Nanobody edits against the KIN-14A calponin-homology domain

The target was the calponin-homology (CH) domain of kinesin-like protein KIN-14A from Oryza sativa subsp. japonica.

Target sequence: ALRRHQAATWLESVIGPFGLSRCPSEQEFVAAVRNGIVLCKAINKIQPGAVPKVVANASCDSQPSTAFQYFENIRNFLVAVQELKLPCFEASDLEKDNIDAGSVGKIVDCVISLKSYHE

Starting nanobody, numbered sequentially along the chain: QVQLVESGGGLVQAGGSLRLSCAASGIDFKESLMAWYRQDPGKQRALVARIYPMGDTEYDDSVKGRFTISRDNAKNTVHLQMNSLKPEDTAVYYCNAEAFLTRPDYWGQGTQVTVSS

This is the structural model for those sequences.
Amino acid sequence: ALRRHQAATWLESVIGPFGLSRCPSEQEFVAAVRNGIVLCKAINKIQPGAVPKVVANASCDSQPSTAFQYFENIRNFLVAVQELKLPCFEASDLEKDNIDAGSVGKIVDCVISLKSYHE
Amino acid sequence: QVQLVESGGGLVQAGGSLRLSCAASGIDFKESLMAWYRQDPGKQRALVARIYPMGDTEYDDSVKGRFTISRDNAKNTVHLQMNSLKPEDTAVYYCNAEAFLTRPDYWGQGTQVTVSS
């Protein structure tokens, strides 16, 4: 819980508030970051151009789904993290219906590593 | 070598149900984007249902409420539960997988679904 709070606080300090509670639950944390927008914005503040295109709406052909947009953001974020040689999580760690502490821990560790890299 | 093996197709009466299965090997299944496509004669394959590693799903409008895609990461299988089948659902159904980082599509050989009126 403490490391999750530290990760959430740092994200808000970098990109501005995005409506997460001070002490988010595991479910609240995953829900806040699983669309990839917060994470991509954060890494772009650290390394401008790390994710050149953050997909927030229909940037693909015709009617791209919200699920497609979120998946593309996460994929691009994880590629960027790997290029910085920082600890990664896997896309399946963001599954909302099967949240476990190990998966959330990996996500939190990734965010904390970005915080350390920034410093 | 990536292999996708479909099963569960066949002939069924309108209003009936079928459950398609696709067994995957040679791929990091839990991180793969899995989908079912259909192909009508002389046409391109069309998306029926997709399931993301993050657990999200999407469906063609014509099958919403009737078809359910699911995945079992322990068994490396993806399923398509097809309820309230209509003659219009008759097609060859293909399992599709997209690898997370490299993005190549992999395809099964297809399974025939025939819905009699």

All structures and binding outcomes here were computational predictions, and none came from an assay.

1. The first step made the binder edits Pro53Phe, Glu98Ile and Phe100Trp in the starting design, the initial template (the best design so far). Pro53 in CDR2 had rested against target Phe71. In CDR3, Glu98 had formed a salt bridge with target Arg75, while Phe100 had contacted target Phe71, Arg75, Leu78 and Ala91 and hydrogen-bonded to Arg75 through its backbone. The edits were expected to lower affinity sharply. No reliable complex emerged, and the template stayed. Two enlarged side chains near target Phe71 may have crowded the interface.

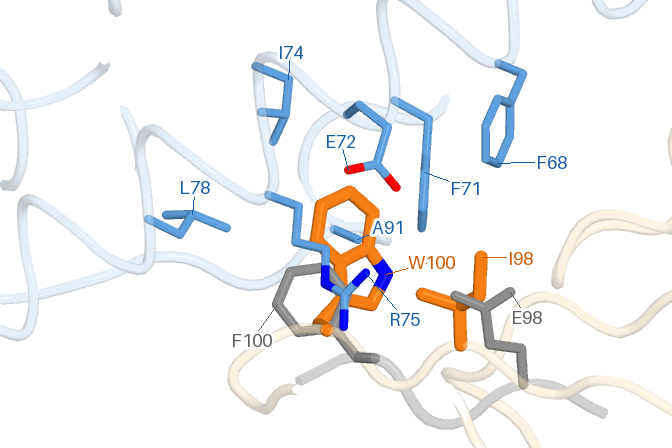
Binder edits Phe100Trp and Glu98Ile near target Phe71, Arg75 and Leu78, with old side chains gray, new ones orange and target residues blue. Dashes in these pictures mark polar contacts in a single prediction; only those that persist from model to model count as bonds in the text.

2. This step combined Met54Tyr, Glu58Tyr and Leu101Val. In CDR2, Met54 had lain against target Arg34, Phe71, Ile74 and Ala91, its backbone hydrogen-bonded to Arg34, and Glu58 had hydrogen-bonded to target Ser65. Leu101 in CDR3 had grazed target Val79 and Gln82. Versus the template, the variant was predicted to bind far worse and was dropped. Its placement was uncertain, though a rigid tyrosine might have fitted poorly where flexible methionine had sat.

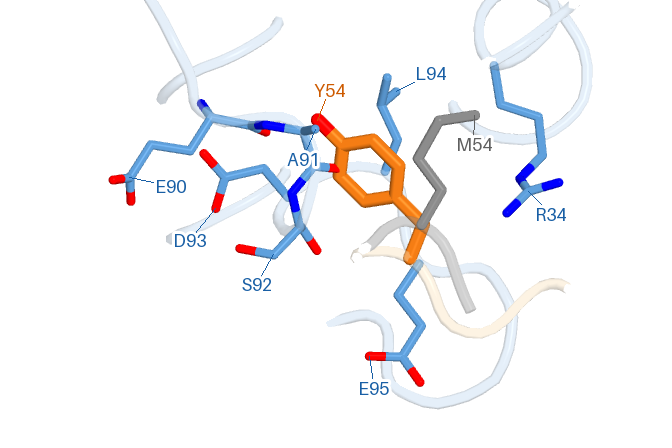
Met54Tyr laid onto the earlier design's pose, near target Arg34, Ala91 and Leu94.

3. Pro53Ile, Phe100Tyr and Leu101Ile altered the binder's contacts with target Phe71, the Arg75 and Leu78 patch, and the fringe at Val79 and Gln82, respectively. With these edits present, the modelled hold loosened greatly, and they were discarded. The binder found no dependable position. As in step 1, Pro53 had been replaced, suggesting that its compact ring mattered, although neither step isolated it.

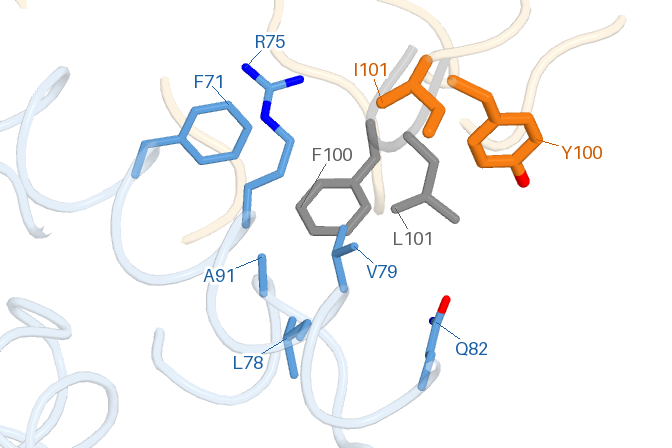
Phe100Tyr and Leu101Ile laid onto the earlier design's pose, near target Arg75, Leu78 and Val79.

4. The edits were Leu33Tyr in CDR1 and Tyr52Ile and Gly55His in CDR2. Leu33 had brushed target Phe71, and Gly55 target Glu95. Tyr52 had covered target Ala67, Phe68 and Phe71 and hydrogen-bonded to the Phe68 backbone. The set was predicted to be unfavorable to binding and was not kept. The binder shifted, with Tyr33 meeting target Phe68 and Phe71 and His55 meeting target Glu95. Ile52 kept the nonpolar contacts but had no hydroxyl for the hydrogen bond, a possible cause of the decline.

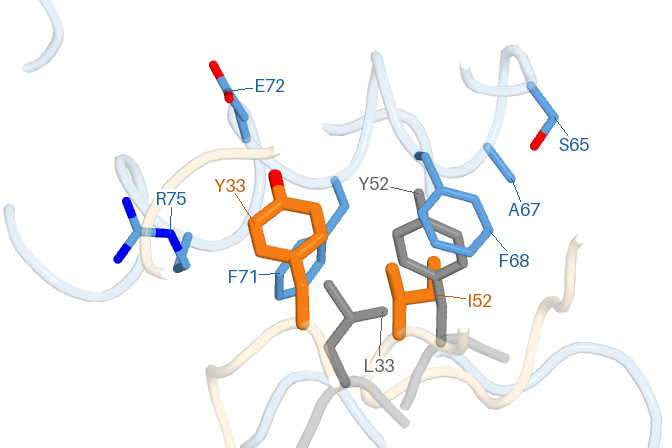
Tyr52Ile and Leu33Tyr near target Ala67, Phe68 and Phe71.

5. Gly55Arg, Glu58Asp and Ala99Pro came together. Gly55 had only skimmed target Glu95, Glu58 had hydrogen-bonded to target Ser65, and Ala99 in CDR3 had skimmed target Arg75. The edits were expected to raise affinity, and the variant became the template. Arg55 formed a salt bridge with Glu95, Asp58 kept the Ser65 bond, and Pro99 remained peripheral. Binder Pro53 and Met54 gained target Ser92 and Leu94, respectively, while Met54 left target Ile74 and binder Arg103 lost target Glu72 and Arg75. The new charge pair was a plausible cause, though proline might also have stiffened CDR3.

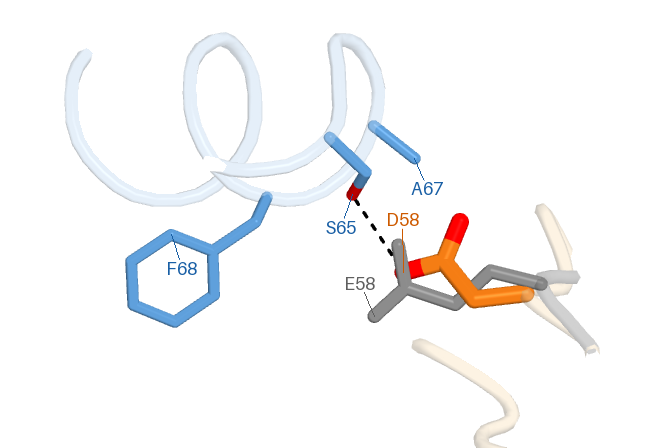
Glu58Asp near target Ser65, Ala67 and Phe68.

6. Tyr52Ile, Asp56Gly and Phe100Tyr replaced both aromatics beside target Phe71 and a CDR2 aspartate that had paired with target Arg34 and touched Ala67. Against the template, this variant bound worse in the prediction and was set aside. Ile52 again lacked the bond to the target's Phe68 backbone, Gly56 lost the salt bridge, and Tyr100 retained only contact with target Arg75 and Leu78. Binder Asp58 also released target Ser65. The lost polar links probably contributed.

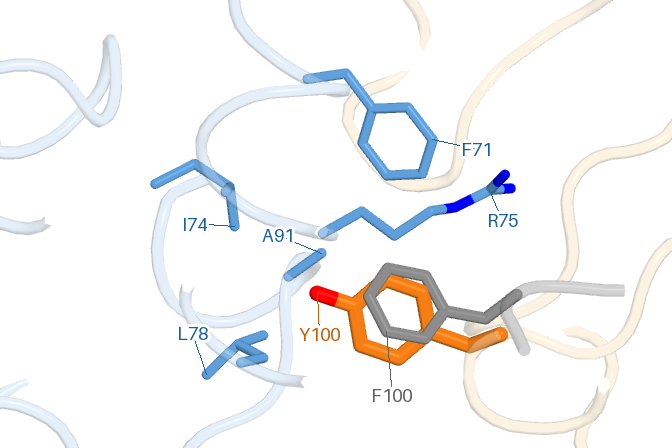
Phe100Tyr near target Phe71, Arg75 and Leu78.

7. Tyr52Arg, Met54Ser and Asp56Ser changed CDR2 side chains that had together contacted target Arg34, Ala67, Phe68, Phe71, Ala91 and Leu94. With them in place, the predicted hold loosened drastically, so the template stood. No trustworthy arrangement was found. Polar replacements probably covered the hydrophobic patch poorly, and serine could not supply the charge that had matched Arg34.

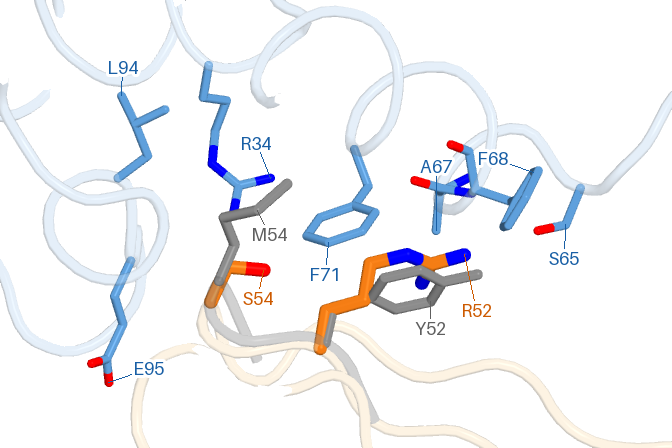
Tyr52Arg and Met54Ser laid onto the earlier design's pose, near target Phe68, Phe71 and Leu94.

8. Asp105Gln neutralized a CDR3 residue that had made no steady contact with the target. The edit seemed inconsequential for predicted binding and was not carried forward. Gln105 also stayed clear of the target, which probably explained the indifference.

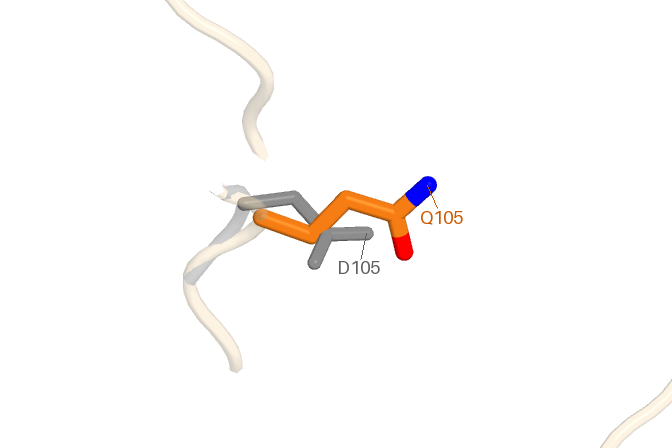
Asp105Gln, with no target residue close enough to be drawn.

9. Lys30Arg changed a CDR1 lysine that had formed a salt bridge with target Glu90 and a hydrogen bond with Ser92. It was expected to leave affinity about intact, and the template stayed. Arg30 lost both links and simply leaned against Ser92, suggesting that they added little or that the new contact compensated.

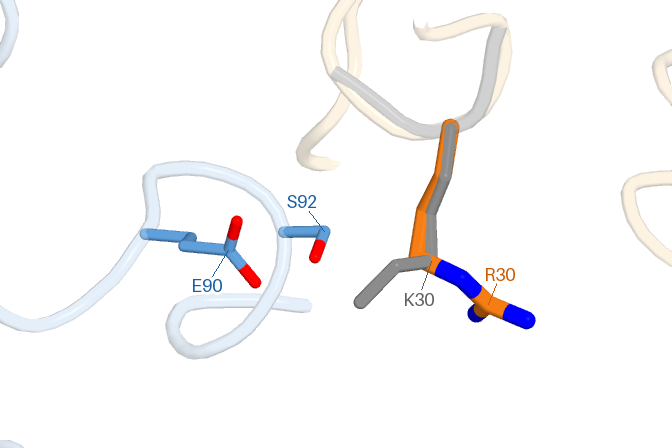
Lys30Arg near target Glu90 and Ser92.

10. This step joined Glu31Gln, Pro53Ser and Asp58Thr. Glu31 in CDR1, despite lying against the like-charged target Glu90, had hydrogen-bonded to target Ser92 and the backbone of Ala91 and Ser92. Pro53 had contacted target Phe71, Ala91 and Ser92, and Asp58 had bonded to target Ser65. The variant was predicted to bind far worse than the template and was dropped. It could not be placed reliably. Any relief of charge repulsion was apparently outweighed, perhaps by weaker hydrogen bonds or the loss of proline.

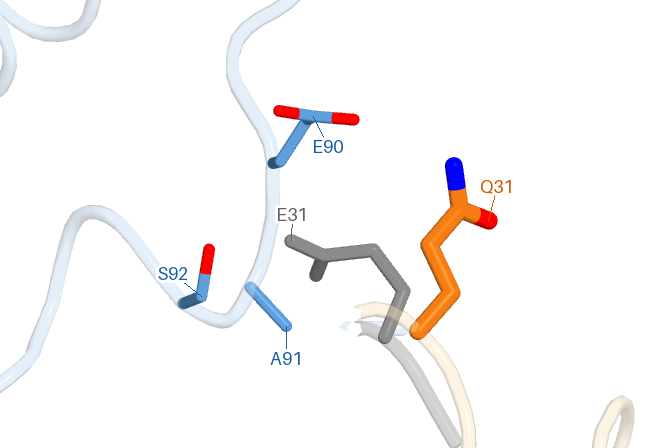
Glu31Gln laid onto the earlier design's pose, near target Glu90, Ala91 and Ser92.

11. Asp56Gly, alone this time, removed the side chain that had paired with target Arg34 and touched Ala67. With this edit present, the computed hold loosened, and Asp56 was retained. Gly56 only grazed Ala67, and binder Tyr52 lost its bond to the target's Phe68 backbone, although binder Met54 gained target Tyr70 and Ile74. The aspartate probably both supplied a useful salt bridge and steadied CDR2.

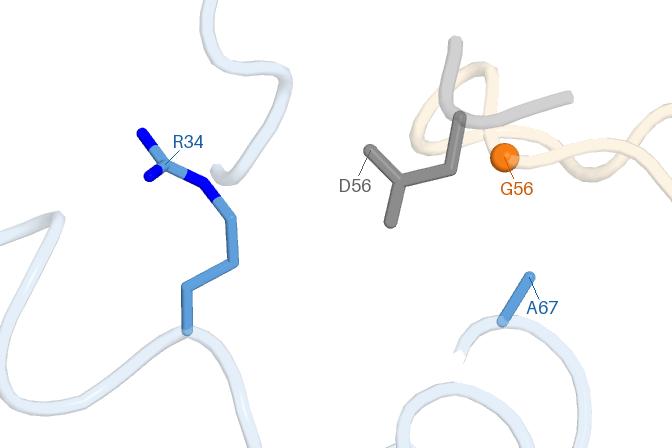
Asp56Gly near target Arg34 and Ala67.

12. Tyr52His, Pro53Leu and Phe100Tyr changed binder residues that had all touched target Phe71. They appeared strongly unfavorable to predicted binding and were discarded. No credible complex resulted. Phe100Tyr had still allowed a defined complex in step 6, so suspicion fell more on the CDR2 edits.

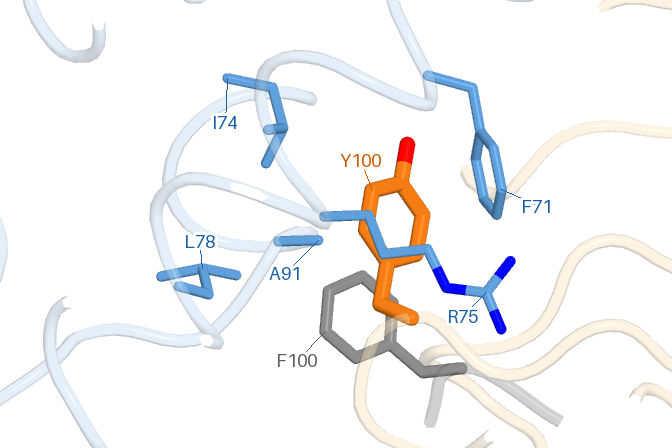
Phe100Tyr near target Phe71, Ile74 and Ala91.

13. Glu98Thr removed the CDR3 charge that had paired with target Arg75. It was expected to leave affinity essentially unchanged and was not adopted. Thr98 made no steady target contact, so the salt bridge seemed dispensable, perhaps because pairing barely repaid the cost of shedding water.

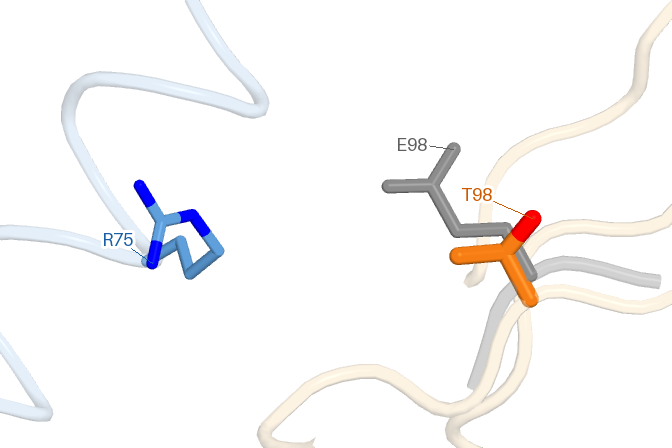
Glu98Thr near target Arg75.

14. The edits were Met54Phe, Arg55Ser and Asp58Glu. Met54 had contacted target Phe71, Ala91 and Leu94 and bonded to Arg34 through its backbone. Arg55 had paired with target Glu95, and Asp58 had bonded to target Ser65. Versus the template, modelled binding was worse, and the edits were dropped. Phe54 lost Ala91 and the Arg34 bond, Ser55 offered Glu95 only a hydrogen bond, and Glu58 still reached Ser65. The losses at binder positions 54 and 55 were the likelier causes.

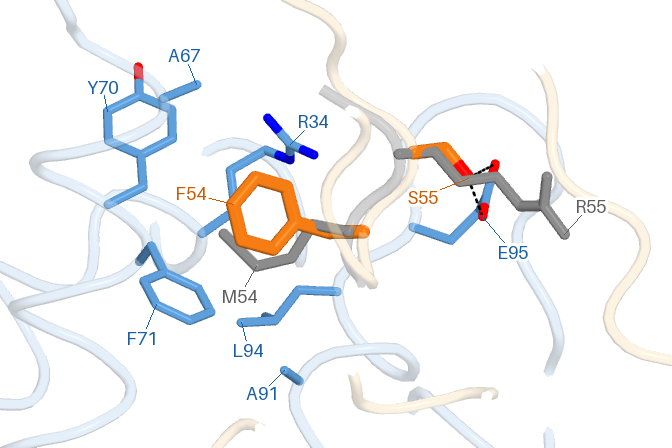
Met54Phe and Arg55Ser near target Arg34, Phe71, Leu94 and Glu95.

15. Pro53Tyr alone replaced the proline nestled against target Phe71, Ala91 and Ser92. With tyrosine there, the predicted hold loosened severely, and the template stayed. The binder again lacked a dependable position. Because every variant with Phe, Ile, Ser, Leu or Tyr here fared similarly, proline probably provided both a close fit and a backbone shape that CDR2 needed.

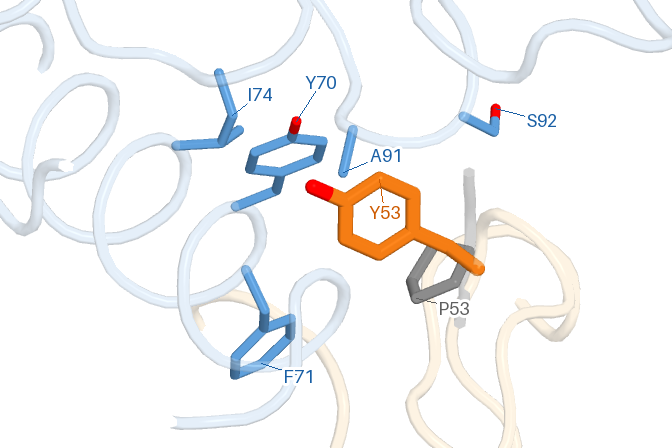
Pro53Tyr near target Phe71, Ala91 and Ser92.

16. Asp28Asn, Lys30Arg and Pro104Val were combined. Asp28 in CDR1 had sat near the like-charged target Glu90, Lys30 had bonded to target Glu90 and Ser92, and Pro104 in CDR3 had made no steady contact. The set was predicted to be favorable to binding and became the template. Asn28 grazed Glu90, Arg30 rested against Ser92, and Val104 stayed clear. Binder Arg103 gained contact with target Arg75 and a hydrogen bond to Asn76, while binder Met54 traded target Ala91 for Ile74. Since Lys30Arg alone had been neutral, reduced repulsion or a reshaped CDR3 was the likelier explanation.

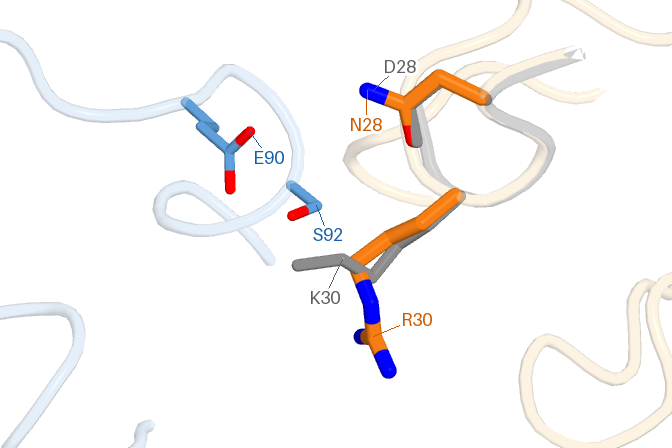
Lys30Arg and Asp28Asn near target Glu90 and Ser92.

17. Phe100Gly removed the CDR3 ring that had contacted target Phe71, Arg75, Leu78 and Ala91, at a position whose backbone had bonded to Arg75. The edit was expected to raise affinity and entered the template. Gly100 scarcely reached Arg75, but binder Leu33 settled against target Phe71, Leu101 gained target Arg75, and Met54 returned from target Ile74 to Ala91. Binder Asp56 lost a salt bridge with target Lys96. Despite its contacts, the ring may have kept its neighbors from seating well, or glycine may have relaxed the loop.

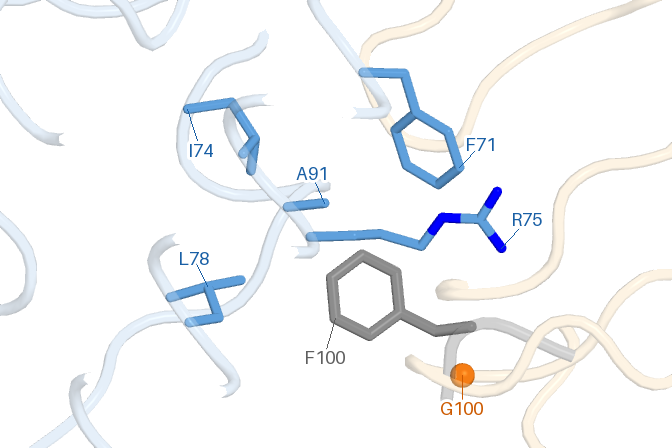
Phe100Gly near target Phe71, Arg75, Leu78 and Ala91.

18. Arg50Tyr, Asp56Asn and Arg103Gln each removed a binder charge. Arg50 in CDR2 had lain against target Phe68, and Asp56 had paired with target Arg34. Arg103 in CDR3 had paired with target Glu72 and bonded to Asn76, close to the like-charged Arg75. The variant was predicted to bind far worse than the template and was discarded. No reliable complex emerged. Losing the Asp56 charge probably contributed, as step 11 suggested, but the edits could not be separated.

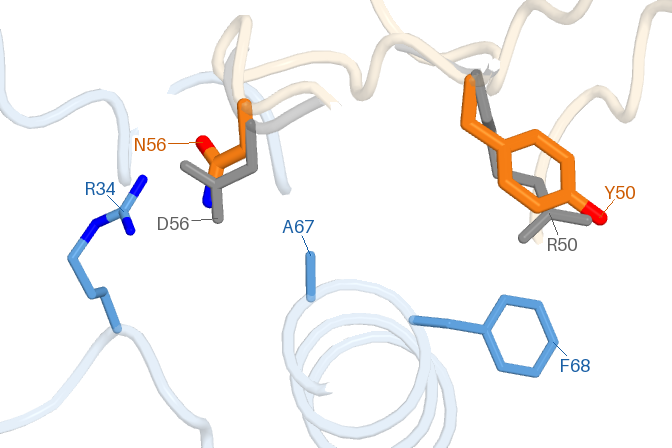
Arg50Tyr and Asp56Asn laid onto the earlier design's pose, near target Arg34, Ala67 and Phe68.

19. Arg103Lys exchanged the basic residue that had bonded to target Glu72 and Asn76. With lysine present, the modelled hold stayed about the same, and the template was unchanged. Lys103 kept the Glu72 salt bridge and touched target Arg75 but lost Asn76, while binder Asp56 regained target Lys96. Either positive side chain seemed adequate.

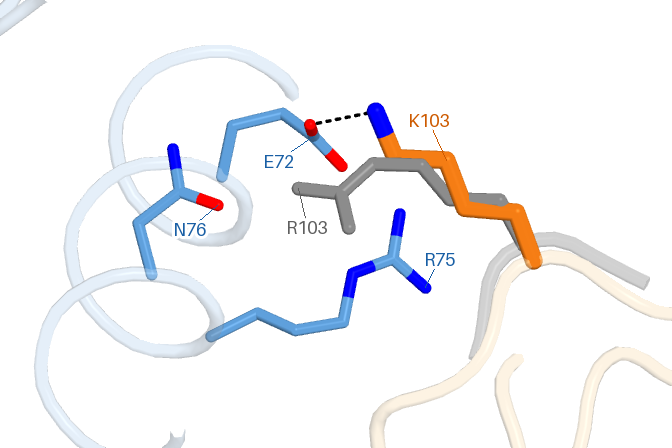
Arg103Lys near target Glu72, Arg75 and Asn76.

The best design was the template from step 17, carrying Asp28Asn, Lys30Arg, Gly55Arg, Glu58Asp, Ala99Pro, Phe100Gly and Pro104Val. It was predicted to bind far better than the start, with a confidently modelled interface.

Final sequence: QVQLVESGGGLVQAGGSLRLSCAASGINFRESLMAWYRQDPGKQRALVARIYPMRDTDYDDSVKGRFTISRDNAKNTVHLQMNSLKPEDTAVYYCNAEPGLTRVDYWGQGTQVTVSS

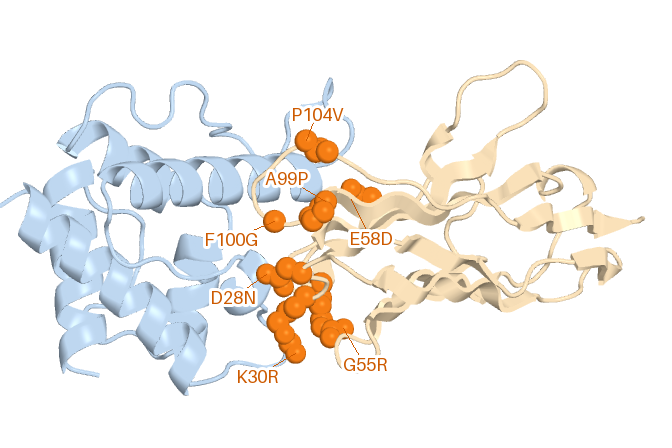
The whole final complex, with the target pale blue, the binder pale orange and side chains that differ from the start as orange spheres.

The predictions favored a closely fitted CDR2 over the target's hydrophobic patch at Phe68, Phe71, Ala91 and Leu94. Binder Pro53 was the best-supported requirement, flanked by Tyr52 with its hydrogen bond and flexible Met54, with Leu33 and Arg50 adding contact. Around this core they favored complementary charges: binder Asp56 for target Arg34 and, less directly tested, Arg55 for Glu95 and arginine or lysine at 103 for Glu72. The best design also kept binder Glu31 bonded to target Ala91 and Ser92, Asp58 bonded to Ser65, and a neutral residue at 28 near Glu90.

In CDR3, the predictions favored glycine over phenylalanine at binder position 100, with Leu101 covering target Arg75, Leu78 and Val79 and the Thr102 backbone bonding to Arg75. Binder positions 30, 98 and 105 tolerated the single edits tried. The changes to avoid were replacing Pro53, removing the Asp56 side chain and, on evidence from combined edits only, replacing Tyr52 or Met54.